Interviewer: The target is the putative phosphohistidine phosphatase SixA from Peptoniphilaceae, possibly just one domain of it: MILYLMRHGDAESFADRDEERALTQEGIFQAEDTADAFLRREWPLPQKIIVSEYKRAVETAEVVAKKLGVHDVKIVSYKDATRWRNMKAYITDEPILFIAHQPSLGYTIEEITGQIVAVKKASLHRIEYDPILDKGVYVDKIERVRA

The starting design is an 83-residue minibinder: QEPIMNEHVEALREVHAKYSSGELSQLEAYRALRERFKGNLSPDHAQELVEFMQEQGVPPEEIAQLAAFLFGAAAQAEAEAEQ

Co-folded model of the target and the binder:
């Protein structure tokens, strides 16, 4: 099955609480650019978006869901978005997109695929995942061409 | 913004120096760092701060030492939030 993993875009450095830190304008542009690149790649659309409850992740999901035309967006706890054991509960046979955080995404990709990859802000990673074997193949990524 | 990230780097250096000298225990240092960050301390924020230090040209050896300390503090903050 197709597993997509995305890091939220650039976020404000401060808020009253860490979970309330919002995307910057740059973070919004990053999310838009990733979604546009996804559409140009003509990859299978995710049937569902699972997103961390943290504001910066939710805002990234709002941008991506709108651009991709994905209507099924589920906001989950930080643990359910960042711990692979918890994330597996949301997986079906359909393509799925998780929007979450570093460093957990890098650890998840390494655990599933054995690959160590750079996970830049708003980057999106495609994995062919086998839920029976709990293993996957790292297929490709979308990331900004220039910083 | 960048001024806030610079303040966080300076706070990290100051608290780490007190920990390294033995002035603060590890737990005291973690608590001090969390207070200096005014609760904006998570593994995600720690990763962003490390990336900021790299972009600012902080020497890799200094980043490695500060990152080890910073991620320890972020993990402790996360563990306490779960209690």
């Amino acid at each position: 099955m197709i597993l997509y993993l995305m890091r939220h875009g650039d976020a404000e450095s401060f808020a009253d609480r860490d979970e309330e830190r919002a995307l910057t304008q740059e973070g919004i542009f990053q999310a838009e650019d990733t979604a546009d690149a996804f559409l140009r790649r003509e990859w299978p659309l995710p049937q569902k978006i699972i997103v961390s409850e943290y504001k910066r992740a939710v805002e990234t999901a709002e941008v991506v869901a709108k651009k991709l035309g994905v209507h099924d967006v589920k906001i989950v706890s930080y643990k359910d978005a960042t711990r692979w054991r918890n994330m597996k509960a949301y997986i079906t046979d359909e393509p799925i997109l998780f929007i979450a955080h570093q460093p957990s995404l890098g650890y998840t990709i390494e655990e599933i695929t054995g690959q160590i990859v750079a996970v830049k802000k708003a980057s999106l990673h495609r994995i062919e995942y086998d839920p029976i074997l709990d293993k996957g193949v790292y297929v490709d990524k979308i990331e900004r061409v220039r910083a | 913004q960048e001024p806030i990230m610079n303040e966080h780097v300076e706070a990290l250096r100051e608290v780490h120096a007190k920990y390294s000298s033995g002035e603060l225990s590890q737990l005291e240092a973690y608590r001090a760092l969390r207070e200096r960050f005014k609760g904006n301390l998570s593994p995600d924020h720690a990763q962003e701060l490390v990336e900021f230090m790299q972009e600012q040209g902080v020497p890799p050896e200094e980043i490695a030492q500060l990152a080890a300390f910073l991620f320890g503090a972020a993990a402790q903050a996360e563990a306490e939030a779960e209690q």

Where do they meet?

Designer: The binder's N-terminus and its loop around residue 40 lie against a target loop running from Ser13 toward Asp18. Its third helix offers acidic side chains to the target's Arg7, Arg21 and Arg56, with binder Asp44 also hydrogen bonding to target His8 and His101. Its fourth helix reaches target Lys79, Arg83 and Pro103. All structures and binding effects here are computed, so they are plausible estimates and not measurements.

Interviewer: Each step is compared with the reference, the best design so far. What happens with G39A, at a binder loop glycine that grazes target Asp18?

Designer: Predicted affinity is lower. Ala39 makes a backbone hydrogen bond with Asp18, but binder Lys38 leaves target Phe14 and binder Pro43 leaves target Pro103. The methyl group may shift the loop at its neighbors' expense.

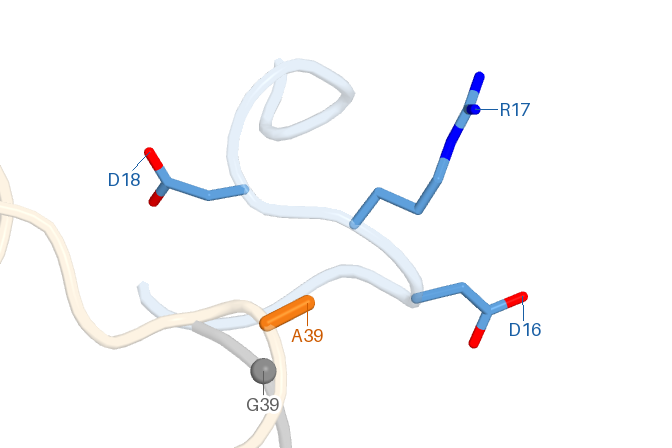
G39A near target Asp16, Arg17 and Asp18, with the old side chain gray, the new one orange and target residues blue. Only one of the repeated predictions is pictured each time, with dashes for its possible hydrogen bonds; some don't hold up in repeat predictions, and the text doesn't count them.

Interviewer: And L41F? That loop leucine has no lasting contact with the target.

Designer: Predicted binding is essentially unchanged, so the reference stays. Phe41 only brushes target Asp18, and binder Lys38 loses its packing on target Phe14. The ring seems to find little to bind.

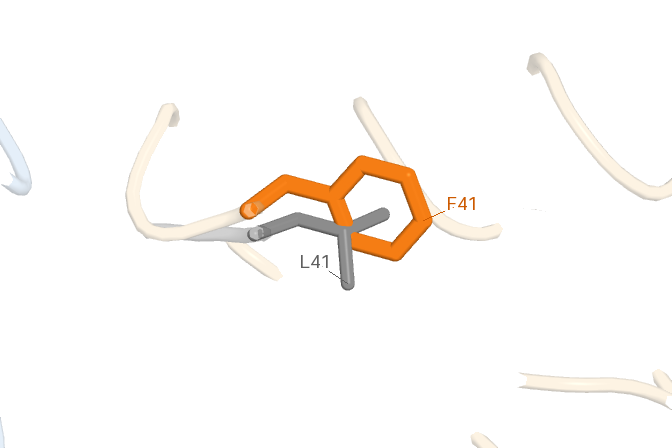
L41F, with no target residue close enough to draw.

Interviewer: Binder Glu48, in the third helix, forms a salt bridge with target Arg21. What does E48Y do?

Designer: It brings a large predicted loss, and the binder can no longer be placed reliably. A bulky, neutral tyrosine presumably cannot stand in for a carboxylate facing arginine.

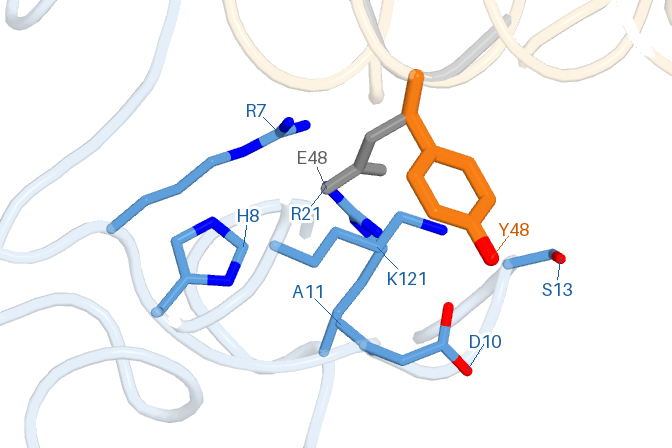
E48Y laid onto the reference pose, near target Arg7, His8, Arg21 and Lys121.

Interviewer: Next is S42D+P43Q+E48N. Binder Ser42 hydrogen bonds to target Asp18, Pro43 packs against target Pro103, and Glu48 has that salt bridge.

Designer: The modelled interaction gets much weaker, with no trustworthy pose. Glu48's charge is gone again, an aspartate may repel Asp18, and the helix loses its opening proline. Any of these could be responsible.

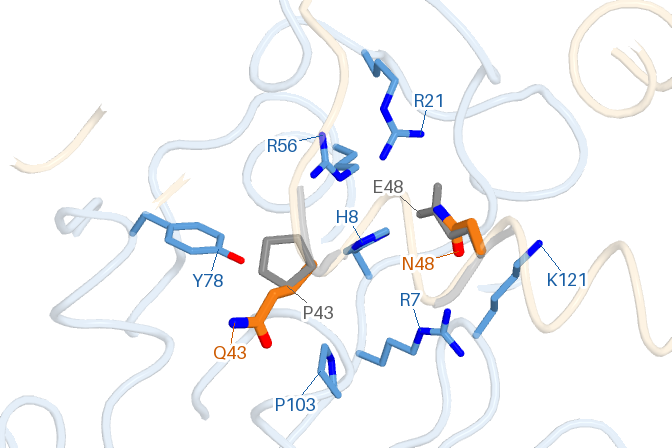
E48N and P43Q laid onto the reference pose, near target Arg21, Arg56, Tyr78 and Pro103.

Interviewer: What about K38P, where the binder's loop lysine rests against target Phe14?

Designer: That is computed to be strongly unfavorable, and the binding mode becomes uncertain. Proline restricts the backbone, perhaps in a way this version of the loop cannot accommodate.

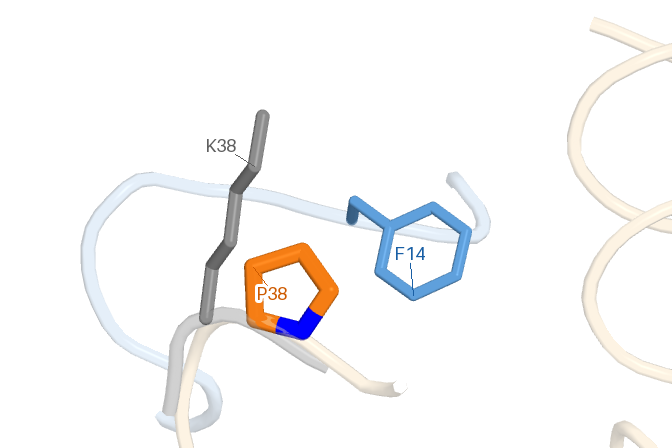
K38P beside target Phe14.

Interviewer: Binder Glu51, in the third helix, pairs with target Arg7. How does E51F fare?

Designer: Predicted affinity is far lower, and no dependable complex emerges. Phenylalanine cannot make the salt bridge, which suggests this basic patch needs an opposite charge more than hydrophobic bulk.

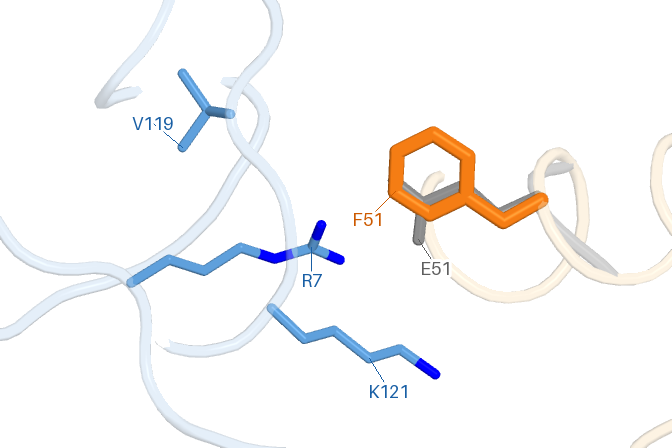
E51F laid onto the reference pose, near target Arg7, Val119 and Lys121.

Interviewer: Now I4S+H45L+E78Q. Near the binder's N-terminus, Ile4 packs on target Ser13 and Phe14. In its third helix, His45 skims target Ser13, Asp18 and Arg21, and in its fourth, Glu78 skims target Tyr78.

Designer: Predicted binding is improved, and this becomes the reference. Leu45 packs against target Arg21, plausibly using the side chain's hydrocarbon stretch. Gln78 hydrogen bonds to target Tyr54 and rests on target Tyr78. Ser4 hardly reaches the target, but binder Glu2 and Pro3 now cover Phe14, and Pro3 makes a backbone hydrogen bond to Ser13. Binder Glu82 gives up its salt bridge with target Lys79. No single replacement can take the credit.

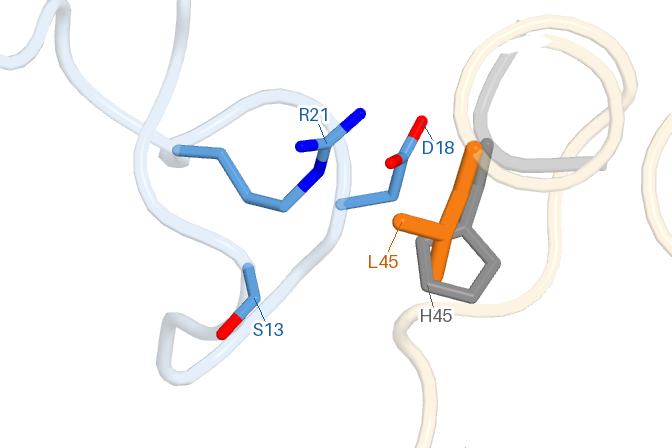
H45L among target Ser13, Asp18 and Arg21.

Interviewer: In this reference, binder Gly39 has a backbone hydrogen bond with target Asp18. What does G39A do here?

Designer: Predicted binding is sharply reduced. Ala39 keeps that bond and packs on target Arg17, but binder Lys38 comes off target Phe14 and binder Leu45 off target Arg21. Again the loop seems to trade away neighboring contacts.

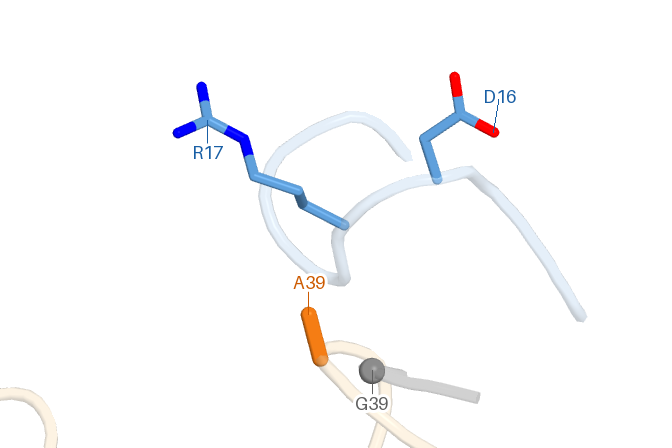
G39A beside target Asp16 and Arg17.

Interviewer: Then N40W+Q78I+E82Y. The binder's loop Asn40 packs on target Phe14 and hydrogen bonds to the backbone of target Ala15. Gln78 holds the target's two tyrosines, while Glu82, also in the fourth helix, packs on target Lys79 and pairs with Arg83.

Designer: The predicted loss is large, and the binder has no well-defined position. Three polar contacts are exchanged for greasier side chains, a likely cause, though their shares cannot be separated.

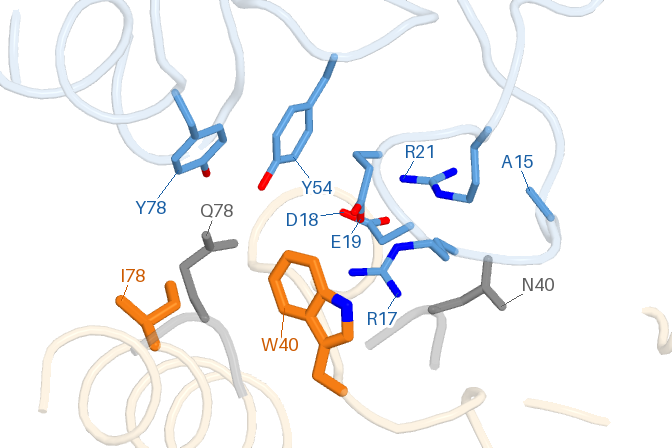
N40W and Q78I laid onto the reference pose, near target Ala15, Asp18, Tyr54 and Tyr78.

Interviewer: Binder Gln47, in the third helix, packs against target Gln102. What comes of Q47N?

Designer: The modelled interaction becomes far weaker, leaving the pose in doubt. Asparagine keeps the amide but is one methylene shorter and less suited to a helix, so reach or helix stability may matter.

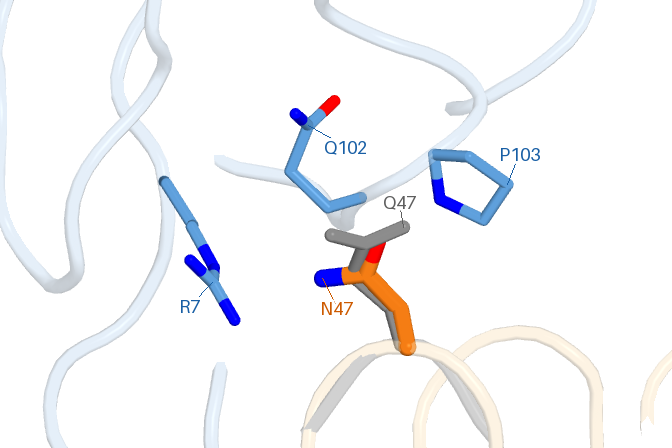
Q47N near target Arg7, Gln102 and Pro103.

Interviewer: What of E2R+N40F+E82D? Binder Glu2 and Asn40 both lie on target Phe14, Asn40 also bonds to target Ala15, and Glu82 meets target Lys79 and Arg83.

Designer: Together they are computed to be very unfavorable. Arg2 drifts off the target, and Asp82 keeps only the Arg83 salt bridge. Phe40 packs on target Phe14, Arg17 and Asp18 but loses the hydrogen bond, while binder Gly39 and Ser42 lose contacts with Asp18. The added packing apparently fails to cover those losses.

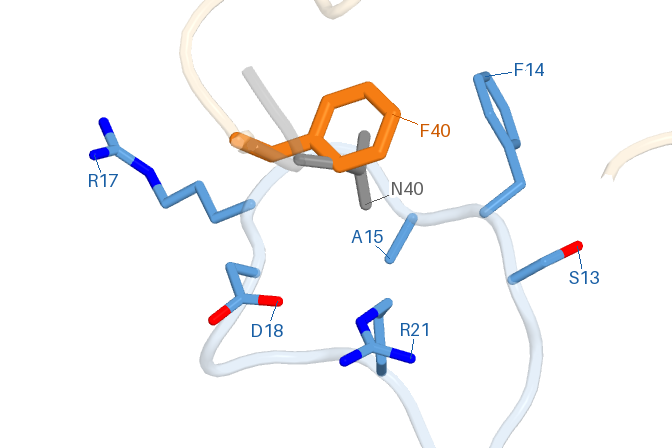
N40F near target Phe14, Ala15, Arg17 and Asp18.

Interviewer: Next comes P3S+L12I+P43A. Binder Pro3 holds target Ser13 and Phe14, Leu12 in the first helix has no regular target contact, and Pro43 lightly touches target Gln102 and Pro103.

Designer: Predicted affinity is much lower. Ser3 and Ile12 make no persistent contact, and Ala43 only brushes target Tyr78, Gln102 and Pro103. Binder Glu2 and Asn40 leave Phe14, and Gly39 loses its bond to target Asp18. The prolines may have been keeping these segments in shape.

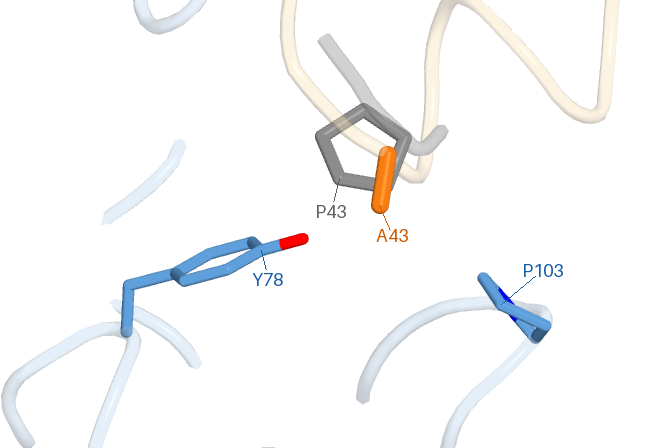
P43A near target Tyr78 and Pro103.

Interviewer: And P3I+E51A+E82Q? These binder residues contact target Ser13 and Phe14, Arg7, and Lys79 and Arg83, respectively.

Designer: Predicted binding is greatly reduced, without a credible pose. Two salt bridges go along with the proline. That fits the earlier result at binder position 51, without isolating it.

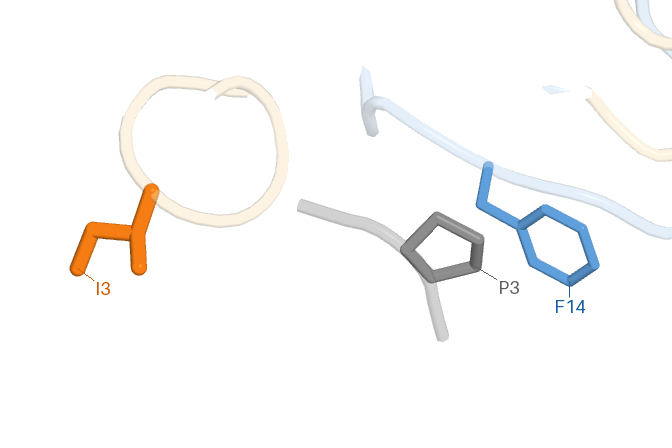
P3I laid onto the reference pose, beside target Phe14.

Interviewer: The binder's own His8, in its first helix, hydrogen bonds to the backbone of target Ser13. What does H8Y give?

Designer: A predicted gain, which is carried forward. Tyr8 retains the hydrogen bond and also packs against Ser13. The larger ring probably adds contact surface while preserving the polar interaction.

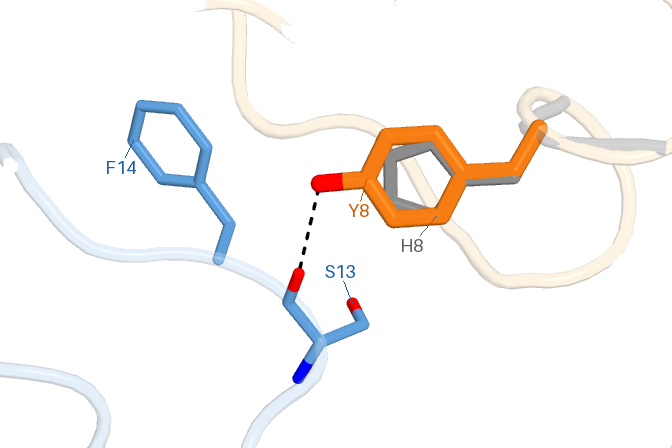
H8Y beside target Ser13 and Phe14.

Interviewer: With binder Tyr8 in place, Gly39 still bonds to the backbone of target Asp18. How does G39A compare?

Designer: Predicted binding is about the same, and the reference keeps glycine. Ala39 makes the same bond and nothing more. The contacts don't explain why it is now tolerated.

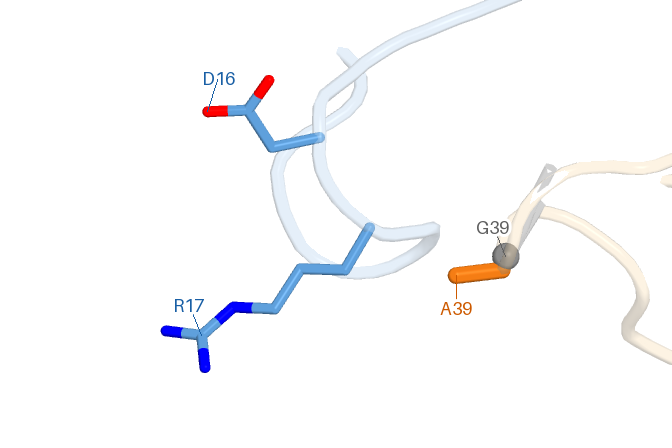
G39A near target Asp16 and Arg17.

Interviewer: And K38P on this reference, where binder Lys38 still packs on target Phe14?

Designer: The modelled interaction gets considerably weaker. Pro38 still touches Phe14, but binder Asn40 loses target Phe14 and Ala15, and binder Ser42 stops packing on target Asp18. Proline seems to move the loop without providing another hold.

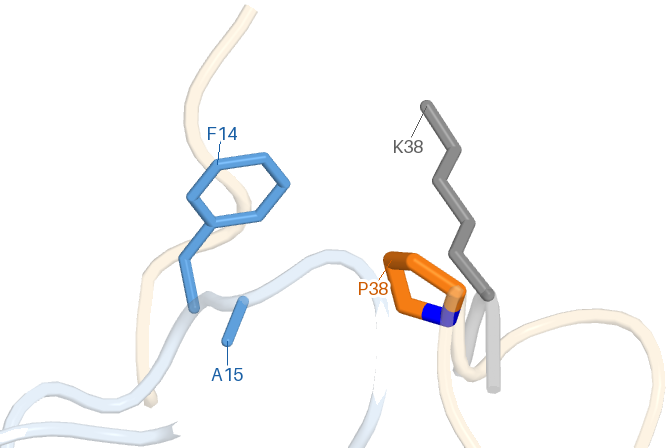
K38P beside target Phe14 and Ala15.

Interviewer: Now K38P+G39A+A81L. Binder Lys38 lies on target Phe14, Gly39 bonds to target Asp18, and Ala81 in the fourth helix makes no sustained target contact.

Designer: Predicted affinity is higher, making this the new reference. Pro38 packs on target Phe14, Arg17 and Asp18. Ala39 packs on Arg17 and makes backbone hydrogen bonds with target Asp16 and Asp18. Binder Asn40 swaps Phe14 and Ala15 for a hydrogen bond to target Glu19, Ser42 exchanges packing on Asp18 for a backbone hydrogen bond, and Leu45 gains packing on Asp18.

Neither loop replacement helps alone, so together they may set a new loop shape. Leu81 stays off the target, although an indirect contribution cannot be excluded.

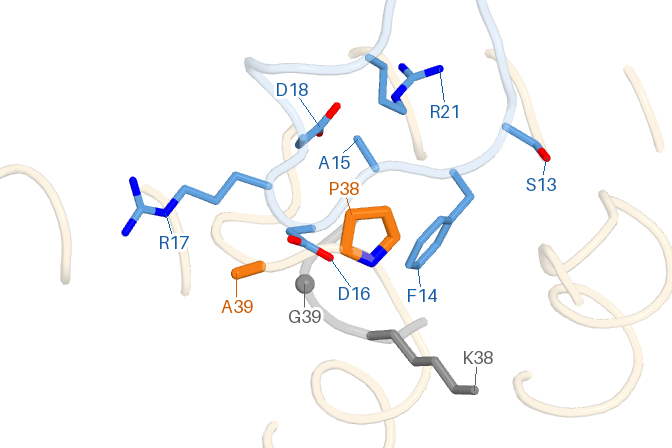
K38P and G39A along target Phe14, Asp16, Arg17 and Asp18.

Interviewer: What happens with A39G, given binder Ala39's contacts with target Asp16, Arg17 and Asp18?

Designer: There is a large predicted loss. Gly39 only grazes those residues. Binder Asn40 loses its bond to target Glu19, Ser42 its backbone bond to Asp18, and Leu45 its packing on target Arg21. This isolates alanine's contribution in this background, where it probably steadies a loop that glycine leaves too flexible.

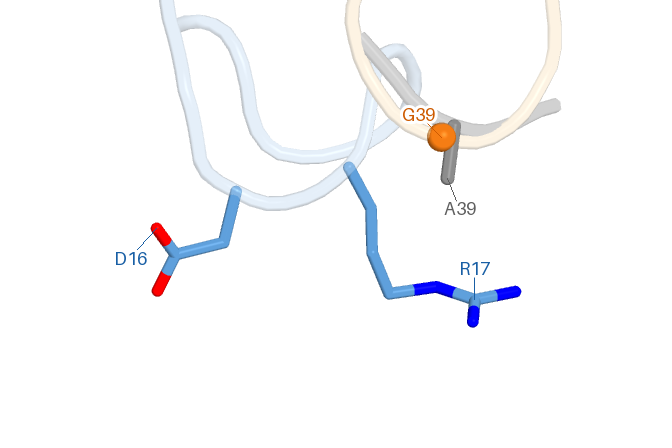
A39G beside target Asp16 and Arg17.

Interviewer: And N6D+L41F+Q54E? Binder Asn6 and Gln54, in the first and third helices, have no stable target contacts, while Leu41 just reaches target Asp18.

Designer: The combination is computed to be strongly unfavorable. Asp6 and Glu54 remain off the target, Phe41 brushes Asp18, and binder Leu45 loses its packing there. Those small contact changes do not account for so large a drop.

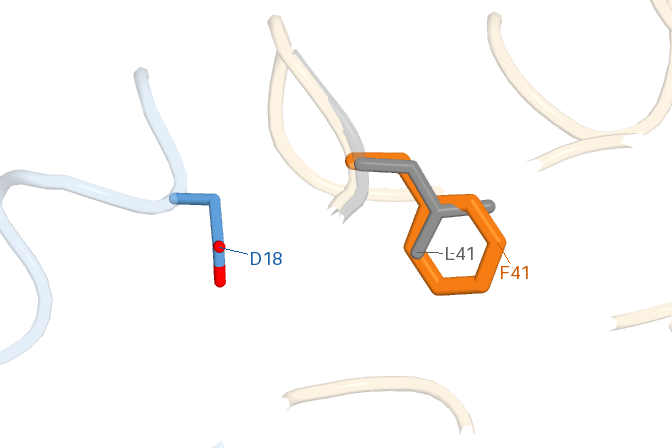
L41F beside target Asp18.

Interviewer: Which design is best overall?

Designer: The one carrying I4S+H8Y+K38P+G39A+H45L+E78Q+A81L, with a confidently modelled interface and predicted binding far stronger than at the start: QEPSMNEYVEALREVHAKYSSGELSQLEAYRALRERFPANLSPDLAQELVEFMQEQGVPPEEIAQLAAFLFGAAAQAQAELEQ

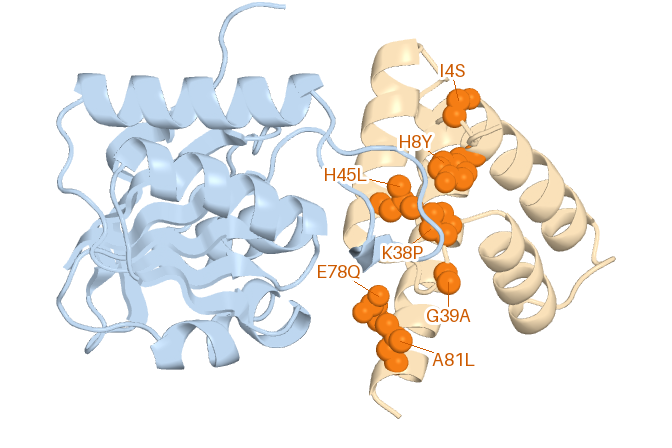
The final complex, with the target pale blue, the binder pale orange and side chains that differ from the start as orange spheres.

Interviewer: So what does this target want from a binder?

Designer: The predictions favor acidic side chains facing its arginines: binder Glu48 at Arg21 and Glu51 at Arg7. Binder Asp44 at target Arg56, His8 and His101, and Glu82 at Arg83, fit that pattern, though neither is tested alone. Binder position 47 prefers glutamine to asparagine against target Gln102.

Along the target's loop, they favor close packing and backbone hydrogen bonds: binder Pro3 and Tyr8 at Ser13, and Pro38 together with Ala39 from Phe14 to Asp18. Small polar Asn40 and Ser42 add hydrogen bonds, while binder Leu45 packs on target Asp18 and Arg21, and binder Pro43 and Phe71 on target Pro103.

They argue against neutralizing Glu48 or Glu51, shortening Gln47, or using Pro38 without Ala39. Aromatics at binder position 40 and removal of Pro3 or Pro43 also look risky, but that evidence comes only from combined replacements.